# Designing a nanobody against VapC

The target is the tRNA(fMet)-specific endonuclease VapC from Methanomicrobia.

Target sequence: MKSYKPMVAVDTSAIVKWFKIEENRESALKLRSWTEEGEITLVISAILPSECARGLKKAGWENKEIYEALDLLDRITNLCAIDLIPVDRLVVKSAQALVVEQNLYSADAIHAATAILTGSDFFVSSDAHHTKKSLEEYMENKGVKVLKLSEIERIEEE

Starting nanobody, numbered sequentially along the chain: QVQLVESGGGLVQAGGSLTLSCVASGRISSSYVFGWFRQAPGKEREFVAAIRLSSGSTNYADSVKGRFTISRDDAKNTVYLQMNSLKPEETAVYYCAADRFAVTPKLFLAAAYWGQGTQVTVSS

Modelled complex:
């Protein structure tokens, strides 16, 4: 009975592994292949590309290389099943509540709010990026299952 | 989905030759670029060679230019890497990768599809 395409929201910690060789990169690349093959719809905030640029800068990438990576991300976003979500007033207001109630950094709150407001089935972060248990429970009460990158095979189980 | 399987690795003496194969299956189109990368113990995965299926255009790392040749057999959906005049420092696991978006070797590391790798050992 579950024949619809899952909506999988991600934060920057998961997607930056497309460019950086880090732990659980295989799972991040699997998300990319599922997206390109139309097996999932990937949901990302409009802030994610800027955060990727920051991550690559910190990793010592040269400016030209960072711009080339951003162009690649743009091409994937435009040609594959990816919903790029603007940070509009509704997202901002929802993120503000998460900052206050869950004591989150603003960017983390924007990613979580994006997942909730789009009605995403899953929210995926890297294993090293802490997702508070209280936030996880809140998101699950809103219908968004929170997964670590190492757990993404559970997406297929639905 | 694209699946990639490498073969042809093994032990070879310095100065010797070896041919690697990458057999591709699944939805392959002329828009794909196929590439070879290698990773020595304790080092980062590095670009070796690539071929764009649409044009047949090839690109090589400076360290292998003139000694390695990438080629393809469209009937067998196979990409080859002919490695001549092998050096001990070229001992590594060699990976096949495929992508339709990457335009530089560094970005090819973001490739959507990778093989499991094949070990090449060059003895001195």
């Amino acid at each position: 009975m579950k024949s619809y395409k899952p909506m999988v929201a991600v934060d920057t910690s998961a997607i930056v592994k497309w460019f950086k060789i880090e732990e659980n990169r295989e799972s991040a690349l699997k998300l990319r292949s599922w997206t390109e093959e139309g097996e999932i719809t990937l949901v990302i905030s409009a802030i994610l590309p800027s955060e990727c640029a920051r991550g690559l800068k910190k990793a010592g990438w040269e400016n030209k290389e960072i711009y080339e990576a951003l162009d690649l991300l743009d091409r994937i976003t435009n040609l594959c099943a990816i919903d790029l979500i603007p940070v509009d007033r509704l997202v901002v207001k929802s993120a503000q509540a998460l900052v206050v109630e869950q004591n989150l950094y603003s960017a983390d709150a924007i990613h979580a709010a994006t997942a909730i407001l789009t009605g995403s089935d899953f929210f995926v972060s890297s294993d090293a990026h802490h997702t508070k248990k209280s936030l996880e429970e809140y998101m699950e009460n809103k219908g968004v299952k929170v997964l670590k990158l190492s757990e993404i095979e559970r997406i297929e189980e639905e | 989905q694209v699946q990639l399987v490498e073969s042809g690795g093994g032990l070879v003496q310095a100065g010797g030759s070896l041919t690697l194969s990458c057999v591709a299956s699944g939805r392959i189109s002329s828009s794909y670029v196929f590439g070879w990368f290698r990773q020595a113990p304790g080092k980062e995965r590095e670009f070796v060679a690539a071929i764009r299926l649409s044009s047949g255009s090839t690109n090589y790392a400076d360290s292998v230019k003139g000694r390695f040749t990438i080629s393809r057999d469209d009937a067998k959906n196979t990409v080859y890497l002919q490695m001549n005049s092998l050096k001990p420092e070229e001992t590594a696991v060699y990976y096949c990768a495929a992508d339709r978006f990457a335009v530089t070797p560094k970005l090819f590391l973001a490739a959507a599809y990778w093989g499991q790798g094949t070990q090449v050992t060059v003895s001195s």

All structures and binding outcomes here are computational predictions, and none has been measured.

## CDR3 and the target's helices

Problem: In the starting design, the first reference, binder K106 forms a salt bridge with target E65 and rests against W61. Binder L107 lies against target F19, E68, A69 and L72. What does K106->R/L107->Y do?

Solution: It is predicted to diminish binding and is dropped. No reliable pose emerges, so neither substitution can be singled out.

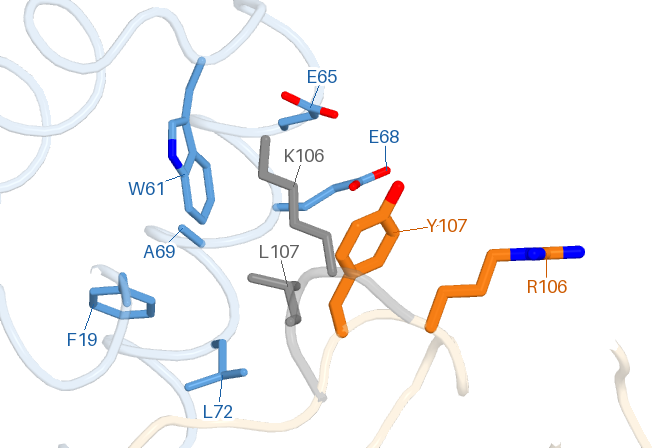
K106->R/L107->Y overlaid on the earlier pose near target F19, W61 and E65, with old side chains gray, new ones orange and target residues blue. Each close-up shows one of several predicted models, with close polar atoms joined by dashes; a bond that most other predictions lack is treated as absent in the text.

Problem: Binder A112 touches target R32. How does L107->P/A112->D fare?

Solution: Predicted binding diminishes, and the pose is uncertain. Aspartate could in principle pair with R32, but proline may distort the loop and give up leucine's contacts.

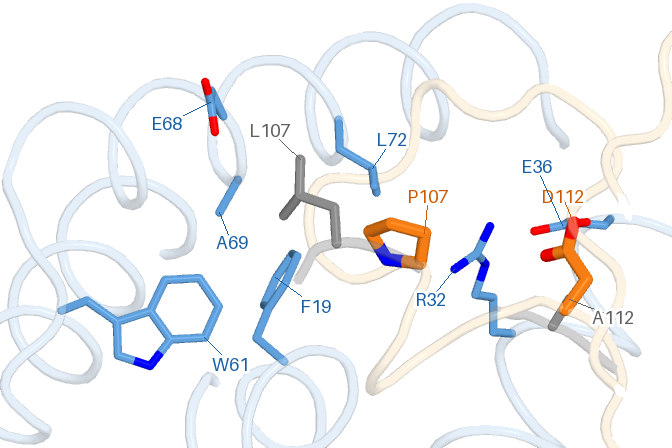
L107->P/A112->D overlaid on the earlier pose near target F19, R32 and L72.

Problem: Binder V103 only grazes target R75, and A112 touches R32. What follows from V103->D/A112->L?

Solution: The pair is predicted to boost binding and becomes the reference. D103 forms a salt bridge with R75, while L112 reaches across target L29, R32 and S33. Binder T104 also gains contact with target E68. Charge pairing and a larger nonpolar surface could both contribute.

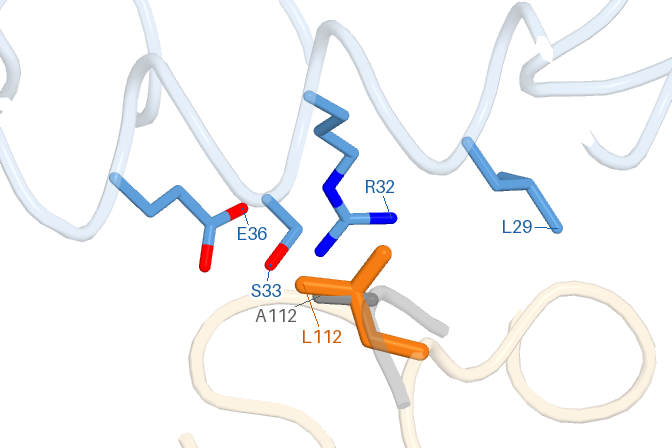
A112->L beside target L29, R32 and S33.

Problem: Binder D103 pairs with target R75, K106 with E65, and L112 covers L29, R32 and S33. What about D103->T/K106->R/L112->A?

Solution: This variant is predicted to diminish binding. R106 keeps lysine's contacts, but T103 loses the salt bridge and A112 retains only R32. Those losses are the likely cost.

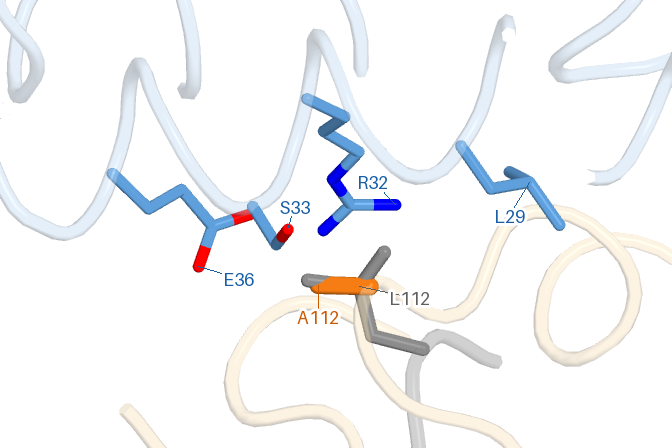
L112->A beside target L29, R32 and S33.

Problem: Binder R100 brushes target E36 and C80, while L112 sits against L29, R32 and S33. What happens with R100->Y/L112->Y?

Solution: Predicted binding diminishes sharply, with no dependable pose. The rings may be hard to accommodate, and a positive charge near the acidic E36 is gone.

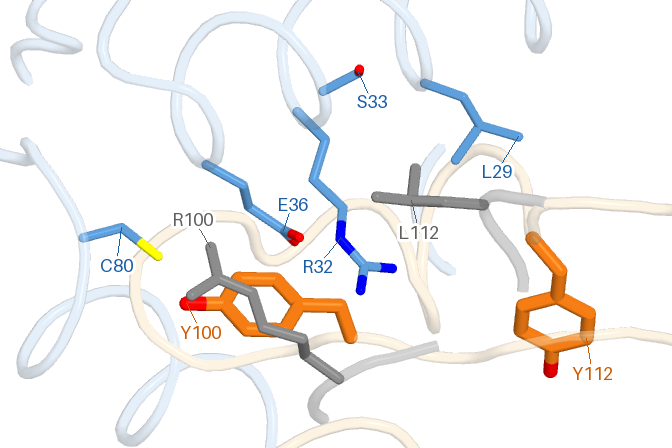
R100->Y/L112->Y overlaid on the earlier pose near target L29, R32, E36 and C80.

Problem: R100->N/T104->I/L112->Q changes the same two binder positions along with T104, which touches target E68. What is the result?

Solution: It is predicted to diminish binding greatly. I104 still meets E68, and N100 makes only faint contacts. Q112 hydrogen-bonds to target E36 but leaves L29 and S33, and binder F101 loses its packing against target R75. The new polar contact apparently does not repay the lost packing.

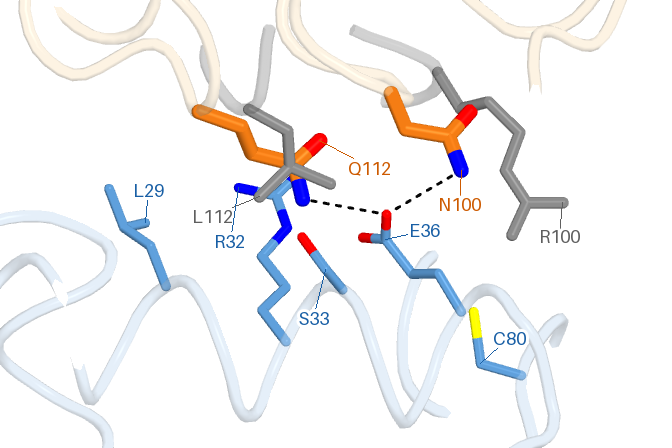
R100->N/L112->Q among target L29, R32, S33 and E36.

Problem: Binder K106 meets target W61 and E65, and L112 meets L29, R32 and S33. What does K106->R/L112->A do with D103 left in place?

Solution: The variant is predicted to diminish binding. R106 keeps the same partners, while A112 touches target R32 and E36 but loses L29 and S33. This suggests that leucine's reach matters, though arginine may share the blame.

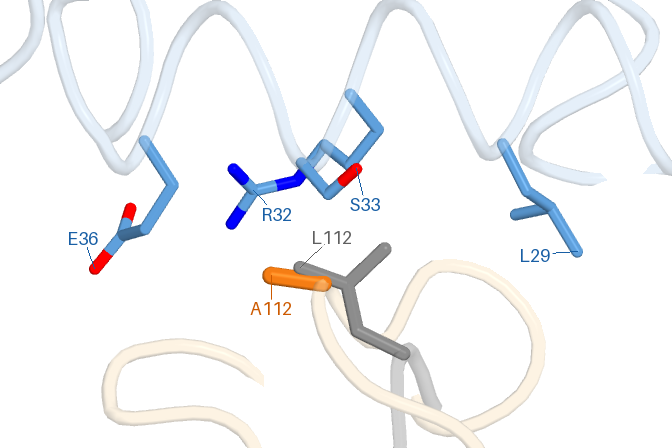
L112->A beside target L29, R32, S33 and E36.

## The nonpolar patches around L72

Problem: Binder F101 nestles among target E36, L72, R75, I76, L79 and C80, with a backbone hydrogen bond to R75. Binder R27, in CDR1, grazes target E37, and R100 grazes E36 and C80. How does R27->L/R100->Y/F101->D fare?

Solution: Predicted binding diminishes steeply, and no convincing pose is found. A carboxylate probably suits F101's largely nonpolar site poorly, although two arginines disappear as well.

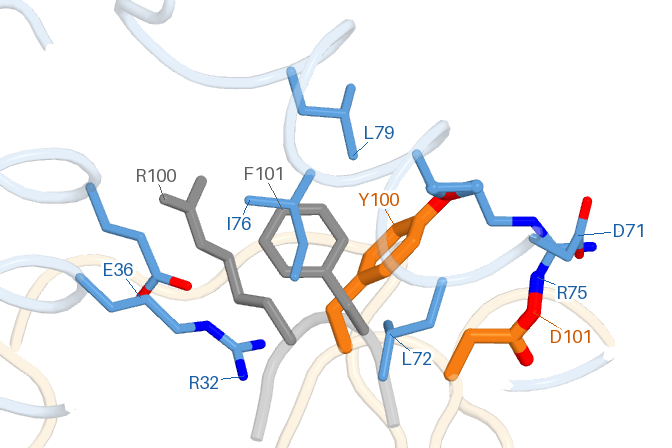
R100->Y/F101->D near target E36, L72, R75, I76 and L79.

Problem: F101->L/L107->F swaps two binder side chains, one beside target I76 and L79, the other against F19, W61, E68, A69 and L72. What does the exchange do?

Solution: It is predicted to diminish binding severely and leaves the pose unresolved. Both residues remain hydrophobic, so shape probably matters at one or both sites.

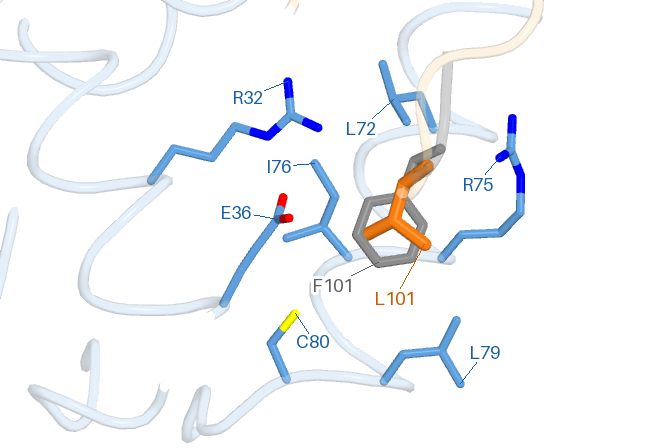
F101->L among target L72, R75, I76, L79 and C80.

Problem: Binder L107 covers the patch around target F19, and L112 the patch around L29. What comes of L107->N/L112->N?

Solution: The pair is predicted to diminish binding greatly, with no trustworthy pose. Asparagine is close to leucine in size, but its amide is probably costly to bury against nonpolar surfaces.

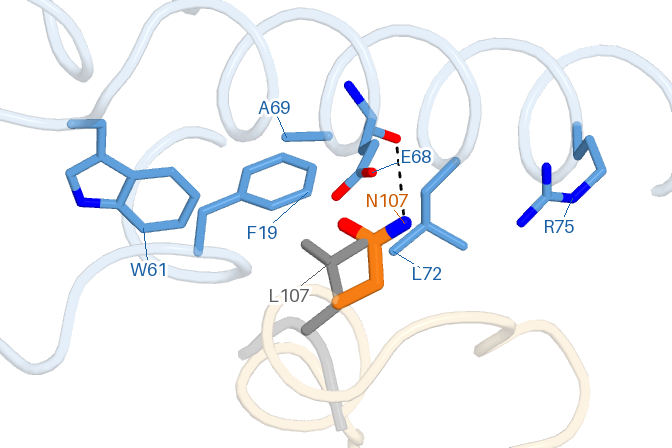
L107->N near target F19, W61, A69 and L72.

Problem: Binder A102 lightly touches target L72, which L107 also contacts. What is the effect of A102->L/L107->G?

Solution: Predicted binding diminishes sharply, and the binder cannot be placed with confidence. Glycine plausibly empties the F19 patch and loosens the loop in ways that L102 cannot offset.

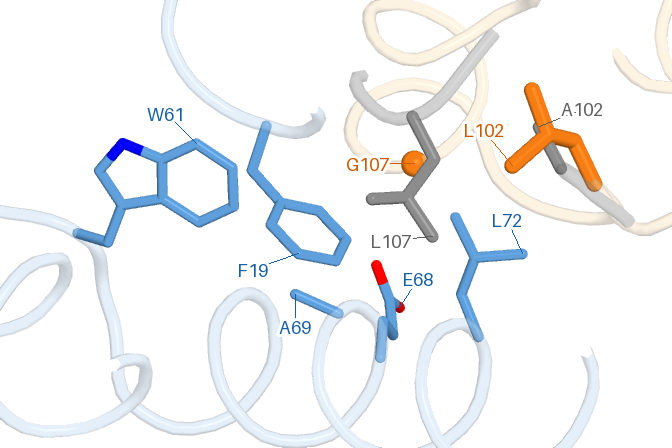
A102->L/L107->G near target F19, W61 and L72.

Problem: Binder R27 skims target E37, and F101 fills the site around I76 and L79. What about R27->S/F101->W?

Solution: This variant is predicted to diminish binding heavily and yields no reliable pose. Tryptophan may be too large for the site, though the loss of R27 could also count.

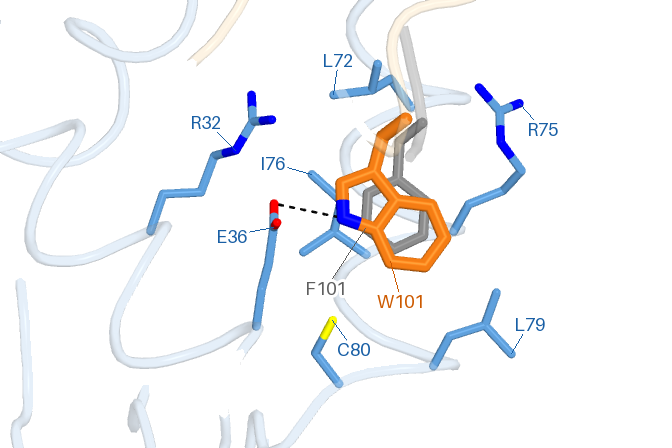
F101->W among target L72, R75, I76, L79 and C80.

Problem: Binder F101 contacts the target around I76, T104 touches E68, and L107 lies against F19. How does F101->P/T104->P/L107->Y do?

Solution: Predicted binding diminishes greatly, and the pose is again in doubt. Two prolines restrict the backbone and remove its amide hydrogens, which may reshape CDR3. The reference is still the V103->D/A112->L design.

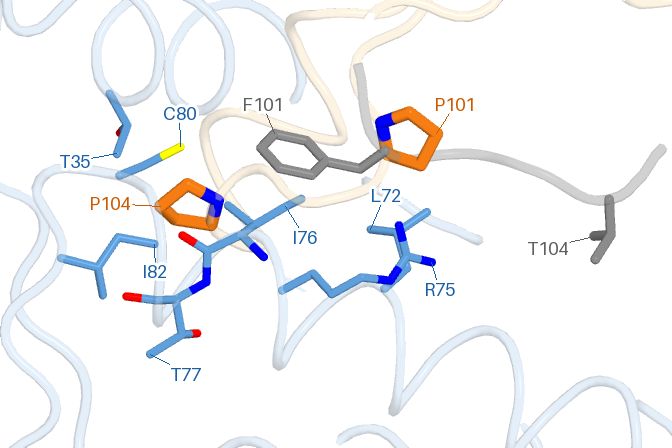
F101->P/T104->P overlaid on the earlier pose near target L72, R75, I76 and C80.

## The surface around F19 and W61, and its flanks

Problem: Binder T104 rests on target E68, while A110 makes only glancing contact with W18, R25, L29 and R32. What does T104->S/A110->F do?

Solution: It is predicted to boost binding and becomes the reference. S104 hydrogen-bonds to E68. F110 spreads over target F19, K20, I21, R25 and W61, with a backbone hydrogen bond to R25. The ring probably covers surface that alanine could not reach, although serine may also help.

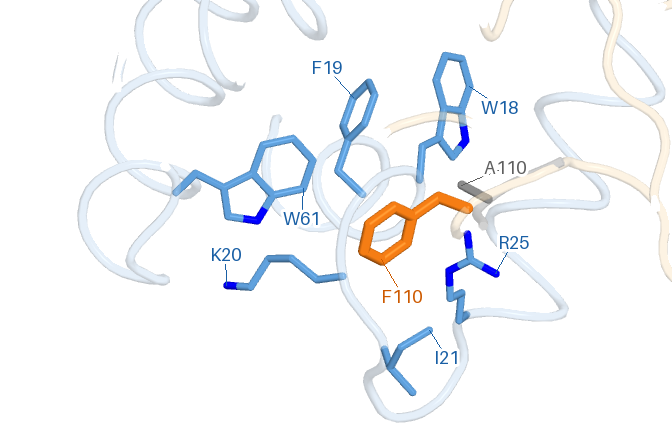
A110->F beside target F19, K20, I21, R25 and W61.

Problem: Binder D103 pairs with target R75 but also lies near the like-charged D71, and L112 covers L29, R32 and S33. What happens with D103->T/L112->A?

Solution: Predicted binding diminishes sharply. T103 only brushes target E68 and R75, and A112 hardly reaches R32. Any relief from repulsion seems outweighed by the lost salt bridge and packing.

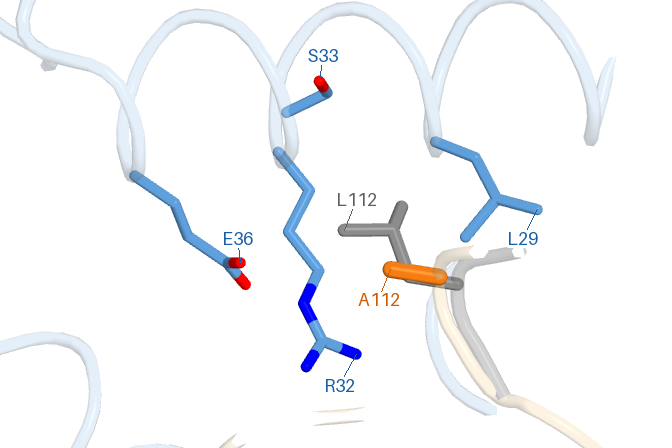
L112->A beside target L29, R32 and S33.

Problem: Binder F34, in CDR1, has no consistent target contact, while K106 meets target W61 and E65. How does F34->M/K106->R fare?

Solution: The pair is predicted to diminish binding. M34 stays off the interface and R106 keeps lysine's partners, so the contacts do not explain the result.

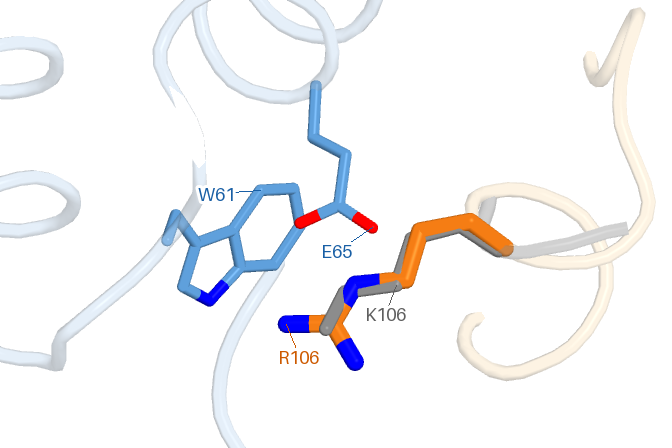
K106->R beside target W61 and E65.

Problem: Binder D99 forms a salt bridge with target R32, L109 has no lasting contact, and A111 grazes R25 and L29. What follows from D99->Q/L109->Q/A111->Y?

Solution: The variant is predicted to boost binding and becomes the reference. Q99 gives up the salt bridge, and Y111 only skims target R25 and R32. Q109 lies against target I21 and W61, with a backbone hydrogen bond to R25.

The loop also rearranges. Binder F110 now occupies L107's former patch, L107 shifts to target E65, and K106 loses its packing. Binder F108 gains target I21, and A102 replaces F101 against target L72. The benefit may come from this overall fit, and no single substitution can be credited.

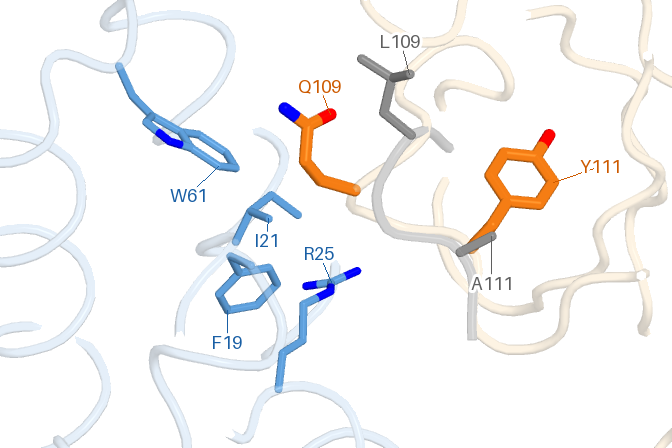
L109->Q/A111->Y near target F19, I21, R25 and W61.

Problem: Binder F110 sits against target F19, W61, E68, A69 and L72. Binder Y111 skims R25 and R32, and L112 covers L29, R32 and S33. What does F110->Y/Y111->K/L112->I do?

Solution: It is predicted to diminish binding greatly, with no credible pose. Possible causes are a buried hydroxyl at 110, a lysine near two target arginines and altered branching at 112.

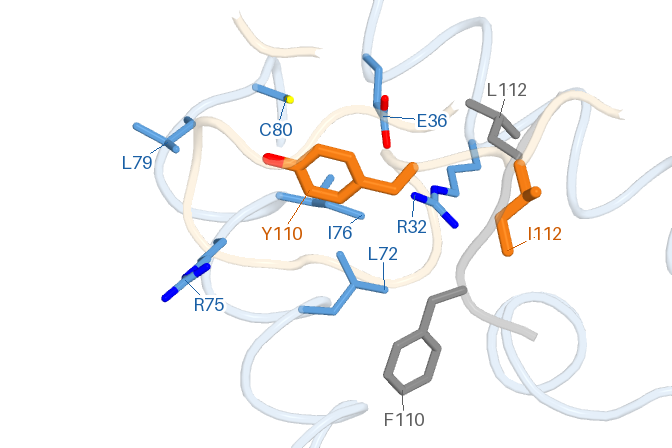
F110->Y/L112->I overlaid on the earlier pose near target R32, E36, L72 and R75.

## The whole interface

The best design carries D99->Q/V103->D/T104->S/L109->Q/A110->F/A111->Y/A112->L. It is predicted to bind far better than the start, and its interface is modelled with confidence.

Final sequence: QVQLVESGGGLVQAGGSLTLSCVASGRISSSYVFGWFRQAPGKEREFVAAIRLSSGSTNYADSVKGRFTISRDDAKNTVYLQMNSLKPEETAVYYCAAQRFADSPKLFQFYLYWGQGTQVTVSS

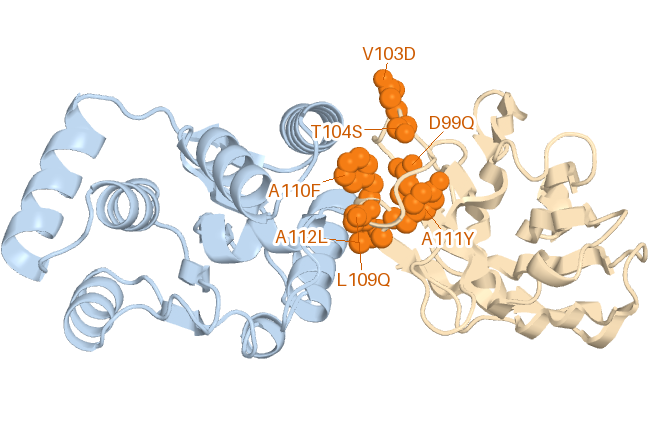
The final complex, with the target pale blue, the binder pale orange and the side chains that differ from the start as orange spheres.

The predictions favor a CDR3 with three hydrophobic anchors. Binder F101 fits beside target I76, L79 and C80, F110 covers target F19, W61, A69 and L72, and L112 spans target L29, R32 and S33. The F19 patch holds L107 in earlier designs and F110 in the final one, suggesting that it needs a well-fitted nonpolar side chain, which can come from either position.

Around these anchors, the models favor complementary polar groups. Binder D103 pairs with target R75 and R100 with target E36, while Y113 hydrogen-bonds to target S33. Binder Q109 lies along target I21 and W61. The original salt bridge from binder D99 to target R32 appears dispensable in this arrangement.

The predictions argue against prolines in the middle of CDR3, shrinking the anchors or making them polar, and assuming that similar residues are interchangeable. Every variant that replaces binder F101, L107 or L112, or introduces K106->R, is predicted to diminish binding. Because substitutions always come in groups, these preferences are inferences from recurring patterns.